Biochemist: The target is a HigA family addiction module antitoxin from Gammaproteobacteria.

Target sequence: MRTTKRRPVTVGRMLATEFLEPMNIEISELANAMGVHRNTLSRIVHDKGALTAPMAIKLAAALGNTPPSSG

Starting minibinder: LPTEAEVLRHMRHLRRFRARLARVIREMEKEGSPEARRIIAQSRLMIGIIDVIYRADQRRLREARRRARAAGLQ

Co-folded model of the target and the binder:
Amino acid sequence: MRTTKRRPVTVGRMLATEFLEPMNIEISELANAMGVHRNTLSRIVHDKGALTAPMAIKLAAALGNTPPSSG
Amino acid sequence: LPTEAEVLRHMRHLRRFRARLARVIREMEKEGSPEARRIIAQSRLMIGIIDVIYRADQRRLREARRRARAAGLQ
Repeated sequence: MRTTKRRPVTVGRMLATEFLEPMNIEISELANAMGVHRNTLSRIVHDKGALTAPMAIKLAAALGNTPPSSG
Repeated sequence: LPTEAEVLRHMRHLRRFRARLARVIREMEKEGSPEARRIIAQSRLMIGIIDVIYRADQRRLREARRRARAAGLQ
């Protein structure tokens, strides 16, 4: 039986810390840009749903149109 | 509009993140579990997202440099 001594970095956490936060974009804004319901994106960010290929394509398109945040 | 420095910082962040994901994939390929396969698939999708954003940042970098030069010529 394998036990984790510290919390591993998950896909949802990586999306939040490595994409959303540096670009200063909220889940609701990103979901709207992607054409998906906020709950769908929120589930992925909170590790309640898997990141699928169709969703990754939508993420890439939306994030590619969002410049890095200065603030 | 982002400055040259802001774009460069973000591009460096993306390169470092991409390298970490590549290492994760290599380590998980040594395992055969269904969990390892999920991690590999998710990491590959993330790299795809990074590559799209990085190409956009390359365009933004050229634009930021043009703005800086124009401001310095005034």

Structural biologist: All structures and binding changes here are computed predictions, not measurements.

Biochemist: The first round makes two binder edits in helix 1, Glu6→Asp and Phe17→Tyr. What happens?

Structural biologist: Glu6 touches target Ser70, while Phe17 rests against target Met14, Glu18 and Phe19. Computed binding goes down sharply. Asp6 keeps its contact; Tyr17 hydrogen-bonds to the Met14 backbone but leaves Phe19. The hydroxyl may suit this greasy patch poorly, though either edit could be responsible.

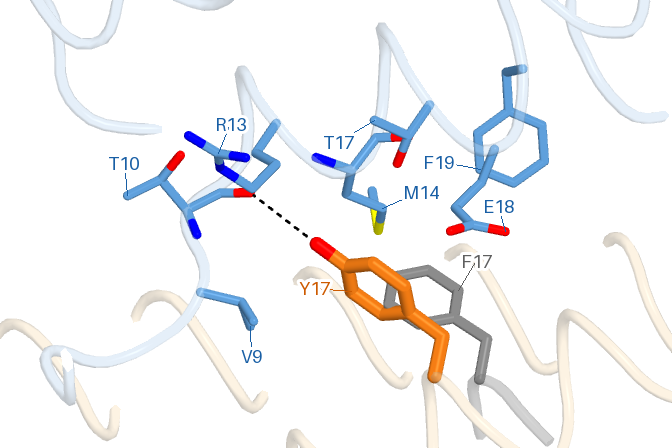
Phe17→Tyr near target Met14, Glu18 and Phe19, with the old side chain gray, the new orange and target residues blue. In every panel, a dashed line is a polar contact in that particular model; the text follows the consensus of the predictions, so the two can differ.

Biochemist: What about His13→Met?

Structural biologist: His13 hydrogen-bonds to the side chain and backbone of target Glu18. The predicted effect is negative. Methionine lies against target Pro22 and Met23 instead, which probably cannot repay the lost hydrogen bonds.

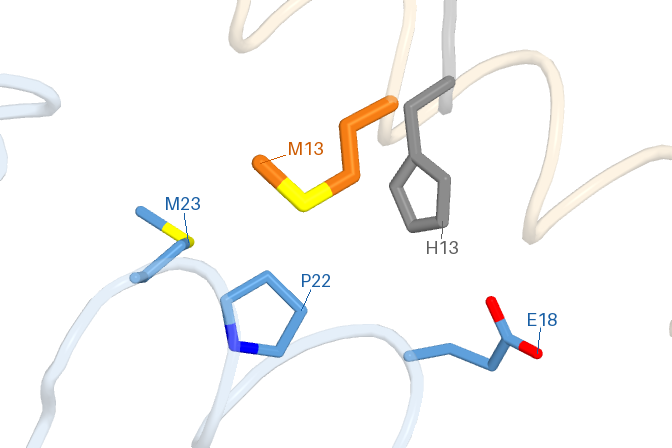
His13→Met with target Glu18, Pro22 and Met23.

Biochemist: And Gln42→Phe, in helix 2?

Structural biologist: Gln42 touches target Val11 and Leu51, hydrogen-bonding to the latter's backbone. The variant underperforms badly in silico. No reliable bound arrangement emerges; plausibly a bulky ring cannot stand in for the hydrogen-bonding amide.

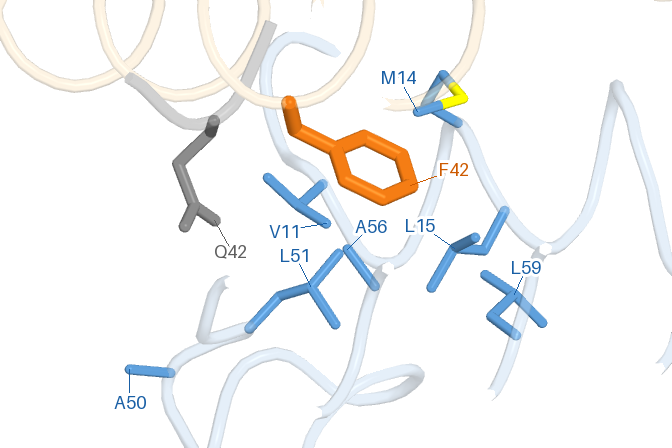
Gln42→Phe with target Val11, Ala50 and Leu51.

Biochemist: How does Leu21→Val fare, in helix 1?

Structural biologist: Leu21 leans on target Met14. Computed binding goes up, making this the parent sequence. Valine keeps that contact, and binder Ile39 now reaches target Pro8. A shorter side chain may let the binder settle more comfortably.

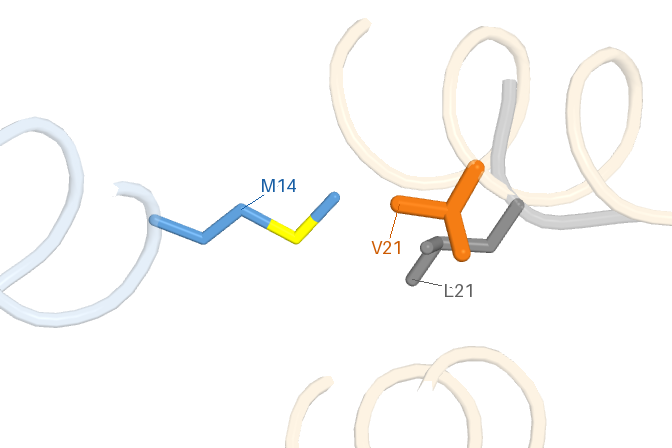
Leu21→Val beside target Met14.

Biochemist: What does Glu6→Leu do?

Structural biologist: Glu6 touches only Ser70 on the target. The edit is predicted to stabilize the complex and joins the parent sequence. Leucine spreads across target Pro68, Ser69 and Ser70, suggesting that a nonpolar side chain covers this loop better than an acid.

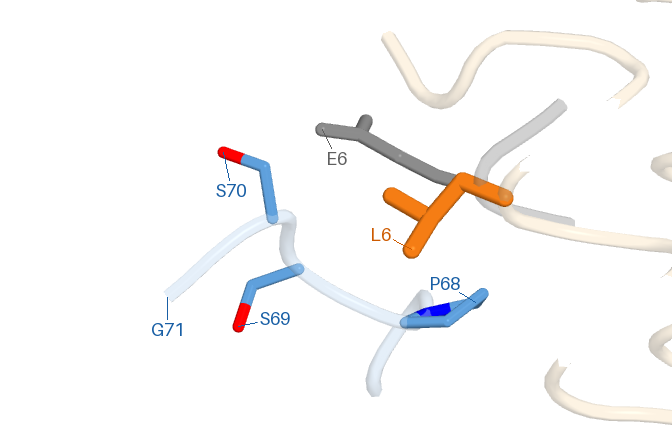
Glu6→Leu with target Pro68, Ser69 and Ser70.

Biochemist: And Gln42→Glu?

Structural biologist: Gln42 now meets target Val11, Ala50 and Leu51, with its hydrogen bond intact. The edit is computed to be unfavorable. Glutamate keeps Val11 and Ala50 but loses Leu51, probably because a carboxylate cannot donate a hydrogen bond to a backbone carbonyl.

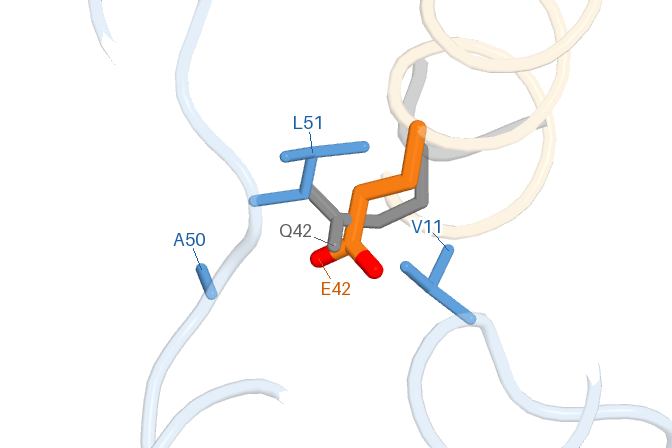
Gln42→Glu with target Val11, Ala50 and Leu51.

Biochemist: What comes of Phe17→Leu?

Structural biologist: The ring sits against target Met14, Glu18 and Phe19. Computed binding is essentially unchanged, and Phe17 stays. Leucine reaches the same residues, so hydrophobic contact seems to matter more than aromaticity.

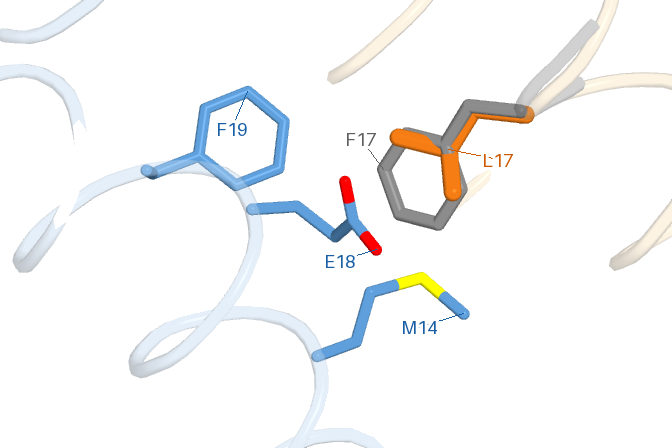
Phe17→Leu with target Met14, Glu18 and Phe19.

Biochemist: How about Ala56→Leu, in the binder's helix 2?

Structural biologist: That alanine touches target Gly64. The predicted effect is strongly negative. Leucine gains no new partner, while binder Pro2 loses target Pro67 and binder Met46 loses target Val11. Its branched, greasy side chain may shift the binder without offering anything in return.

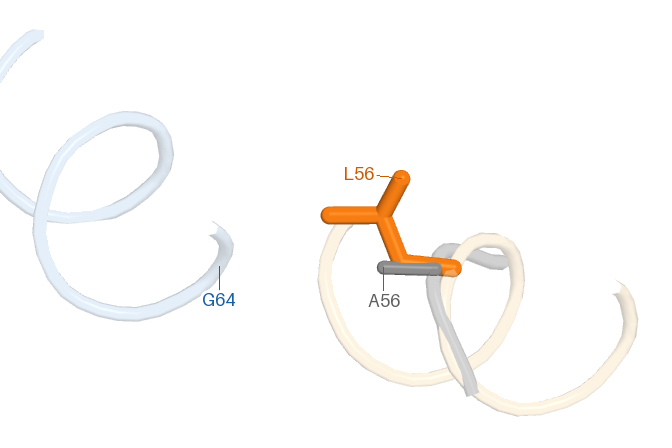
Binder Ala56→Leu beside target Gly64.

Biochemist: The next round pairs Ser43→Asn with Ala56→Lys on that helix. The result?

Structural biologist: Ser43 only grazes target Val11, and the alanine meets target Gly64. The pair outperforms the parent sequence in silico, and both edits carry forward. Asn43 brushes target Val11 and Met14; Lys56 keeps Gly64 and hydrogen-bonds to target Asn65. That bond is a plausible cause, but neither edit is tested alone.

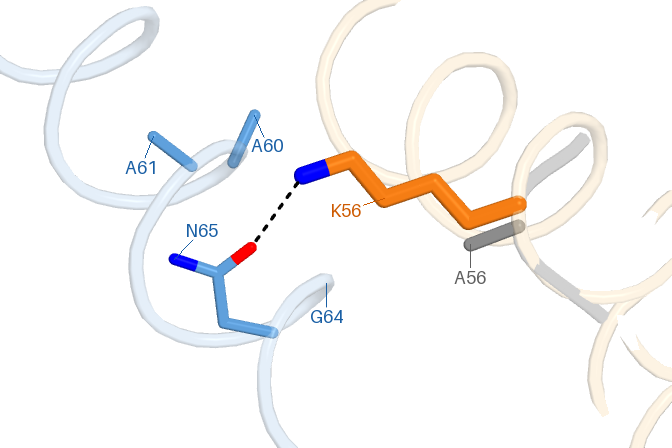
Binder Ala56→Lys with target Gly64 and Asn65.

Biochemist: What happens with Val21→Leu?

Structural biologist: Val21 contacts target Met14. Restoring leucine is predicted to destabilize the complex greatly. It still touches Met14, so the contacts don't explain the drop, though the result agrees with the earlier preference for valine.

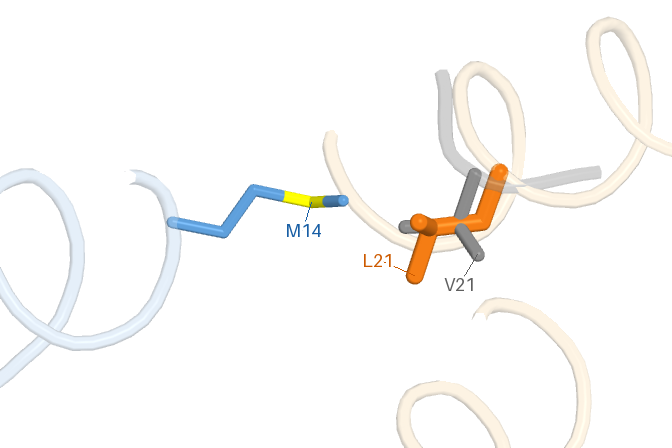
Val21→Leu beside target Met14.

Biochemist: And Val52→Met, in helix 2?

Structural biologist: Val52 rests on target Ala60. The predicted effect is neutral, so valine remains. Methionine makes the same contact, suggesting that extra length is tolerated but unused.

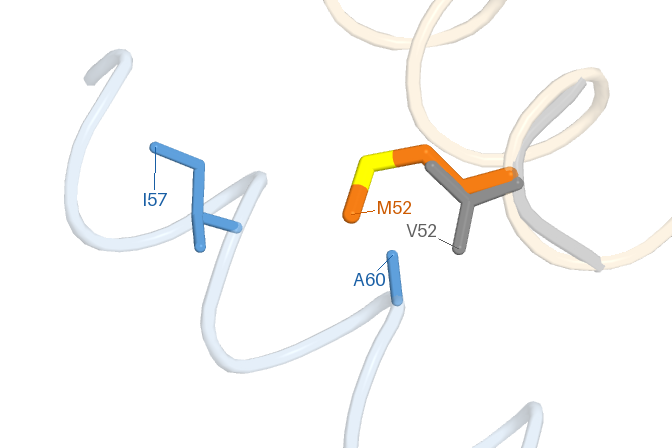
Val52→Met with target Ile57 and Ala60.

Biochemist: What about Glu35→Gln, on the same helix?

Structural biologist: Glu35 forms a salt bridge with target Arg7. Computed binding holds about level, and the parent sequence keeps glutamate. Glutamine finds no lasting partner, so the bridge probably contributes little.

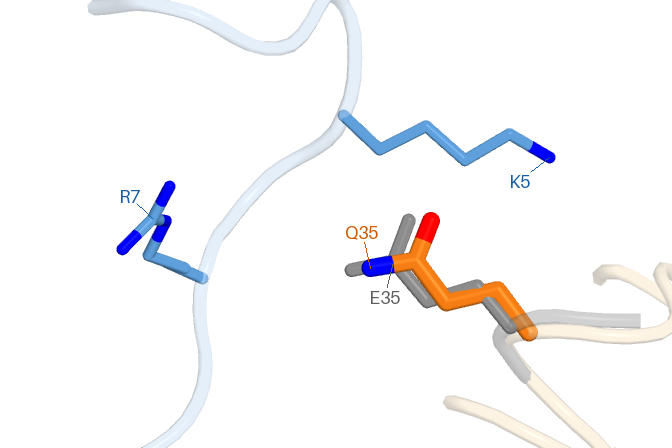
Glu35→Gln with target Lys5 and Arg7.

Biochemist: How do Val21→Ile and Ile49→Met fare together?

Structural biologist: Val21 touches target Met14, while Ile49, in helix 2, nestles against target Ala56, Leu59 and Ala60. The combination is computed to be highly unfavorable. Ile21 keeps Met14, Met49 loses target Ala56, and binder Arg60 leaves target Pro68. Both sites may be sensitive to shape, but their effects can't be separated.

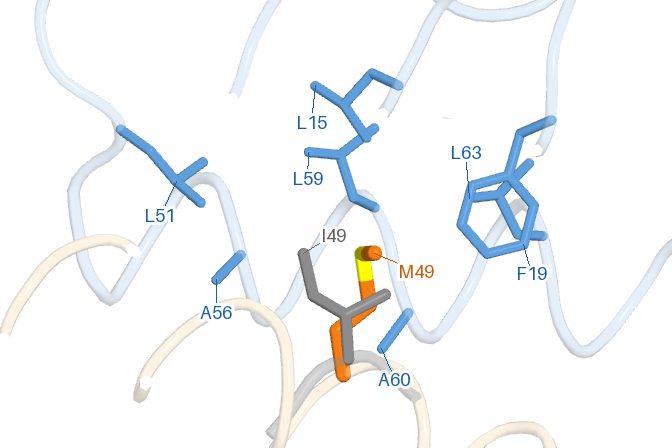
Ile49→Met with target Ala56, Leu59 and Ala60.

Biochemist: And Pro2→Met with Leu45→Ile?

Structural biologist: Pro2, in the binder's opening loop, touches target Pro67; Leu45, in helix 2, spans target Leu51, Thr52, Ala53 and Ala56. Computed binding goes down. Met2 adds target Pro68, but Ile45 loses both alanines and binder Arg60 loses both target prolines. Branching nearer the backbone may shorten position 45's reach, although either edit could account for the decline.

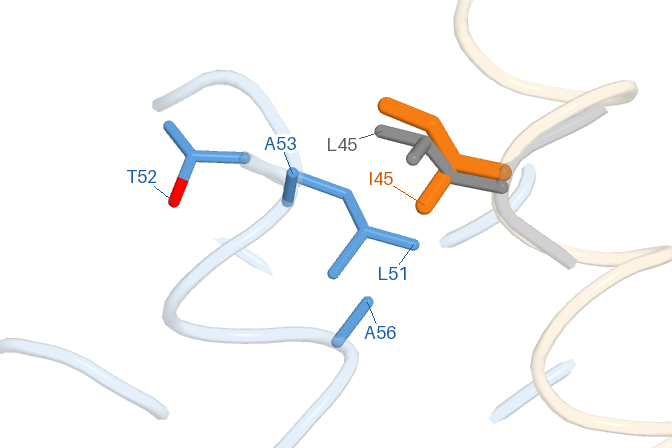
Leu45→Ile with target Leu51, Thr52, Ala53 and Ala56.

Biochemist: What do Phe17→Asn and Ile49→Lys give?

Structural biologist: Phe17 covers target Met14, Glu18 and Phe19, and Ile49 covers target Ala56, Leu59 and Ala60. The pair is predicted to destabilize the complex severely. The binder has no dependable placement. Burying polar or charged groups on these largely nonpolar surfaces is likely costly, though each edit's share is unknown.

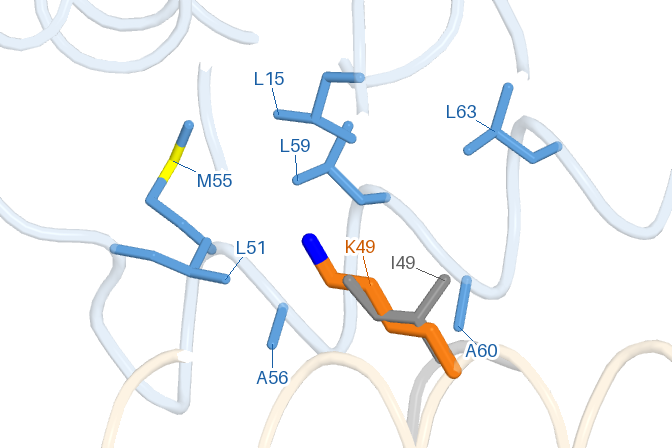
Ile49→Lys laid onto the parent sequence's pose, with target Ala56, Leu59 and Ala60.

Biochemist: How about Ile53→Phe, in helix 2?

Structural biologist: Ile53 fits against target Phe19 and Leu63. Computed binding goes down steeply. The new contacts are too uncertain to describe, but the ring may be too large for that space.

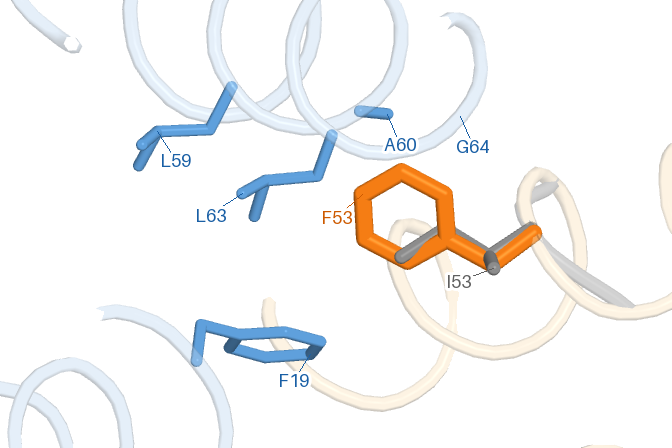
Ile53→Phe laid onto the parent sequence's pose, with target Phe19 and Leu63.

Biochemist: And Ile49→Leu?

Structural biologist: Ile49 sits against target Ala56, Leu59 and Ala60. The variant underperforms in silico. Leucine trades target Ala56 for target Phe19, and binder His13 loses its hydrogen bond to target Glu18. Since the two side chains are equal in size and similarly greasy, shape is the likely reason.

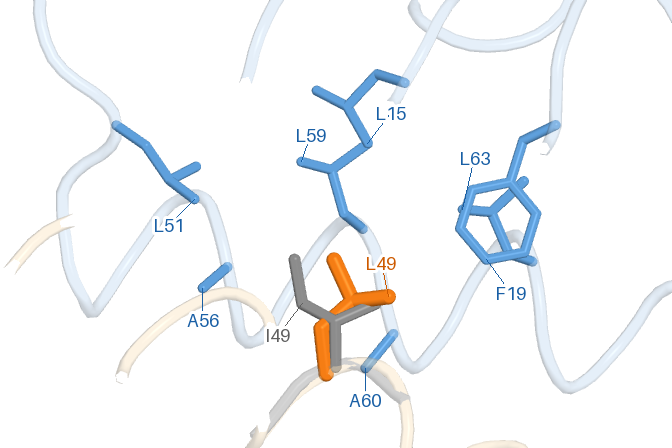
Ile49→Leu with target Phe19, Ala56, Leu59 and Ala60.

Biochemist: Which design is best overall?

Structural biologist: The one carrying Glu6→Leu, Leu21→Val, Ser43→Asn and Ala56→Lys. It far outperforms the starting design in silico, and its interface is confidently predicted.

Its sequence: LPTEALVLRHMRHLRRFRARVARVIREMEKEGSPEARRIIAQNRLMIGIIDVIYRKDQRRLREARRRARAAGLQ

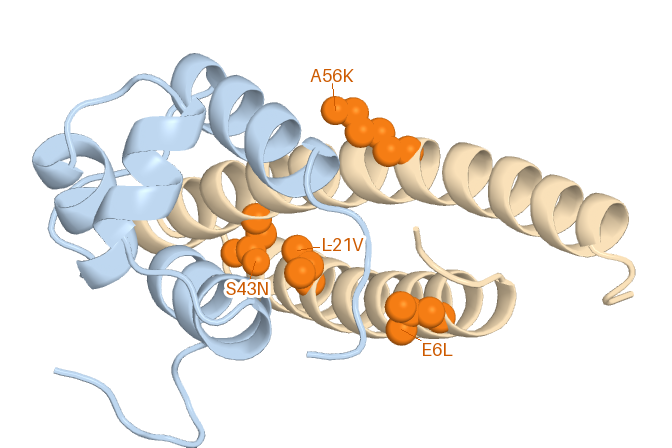
The whole final complex, with the target pale blue, the binder pale orange and side chains that differ from the start as orange spheres.

Biochemist: So what does this target want from a binder?

Structural biologist: The predictions favor a closely fitted hydrophobic center. On binder helix 1, that means phenylalanine or leucine at 17 and a compact valine at 21, both against target Met14. On helix 2, Leu45, Ile49 and Ile53 follow the target helix running from Ala53 to Leu63.

Around that center, they favor hydrogen bonds: binder His13 to target Glu18, binder Gln42 to the target's Leu51 backbone, and possibly binder Lys56 to target Asn65. Leucine at binder position 6 suits the target loop around Ser70. Position 52 accepts methionine, and the salt bridge from position 35 appears dispensable.

The things to avoid in the binder, on these predictions, are removing the hydrogen-bonding groups at 13 or 42, placing leucine at 21, 49 or 56, and putting phenylalanine at 53. Polar groups at 17 and 49 also look unfavorable, though that evidence comes only from paired edits.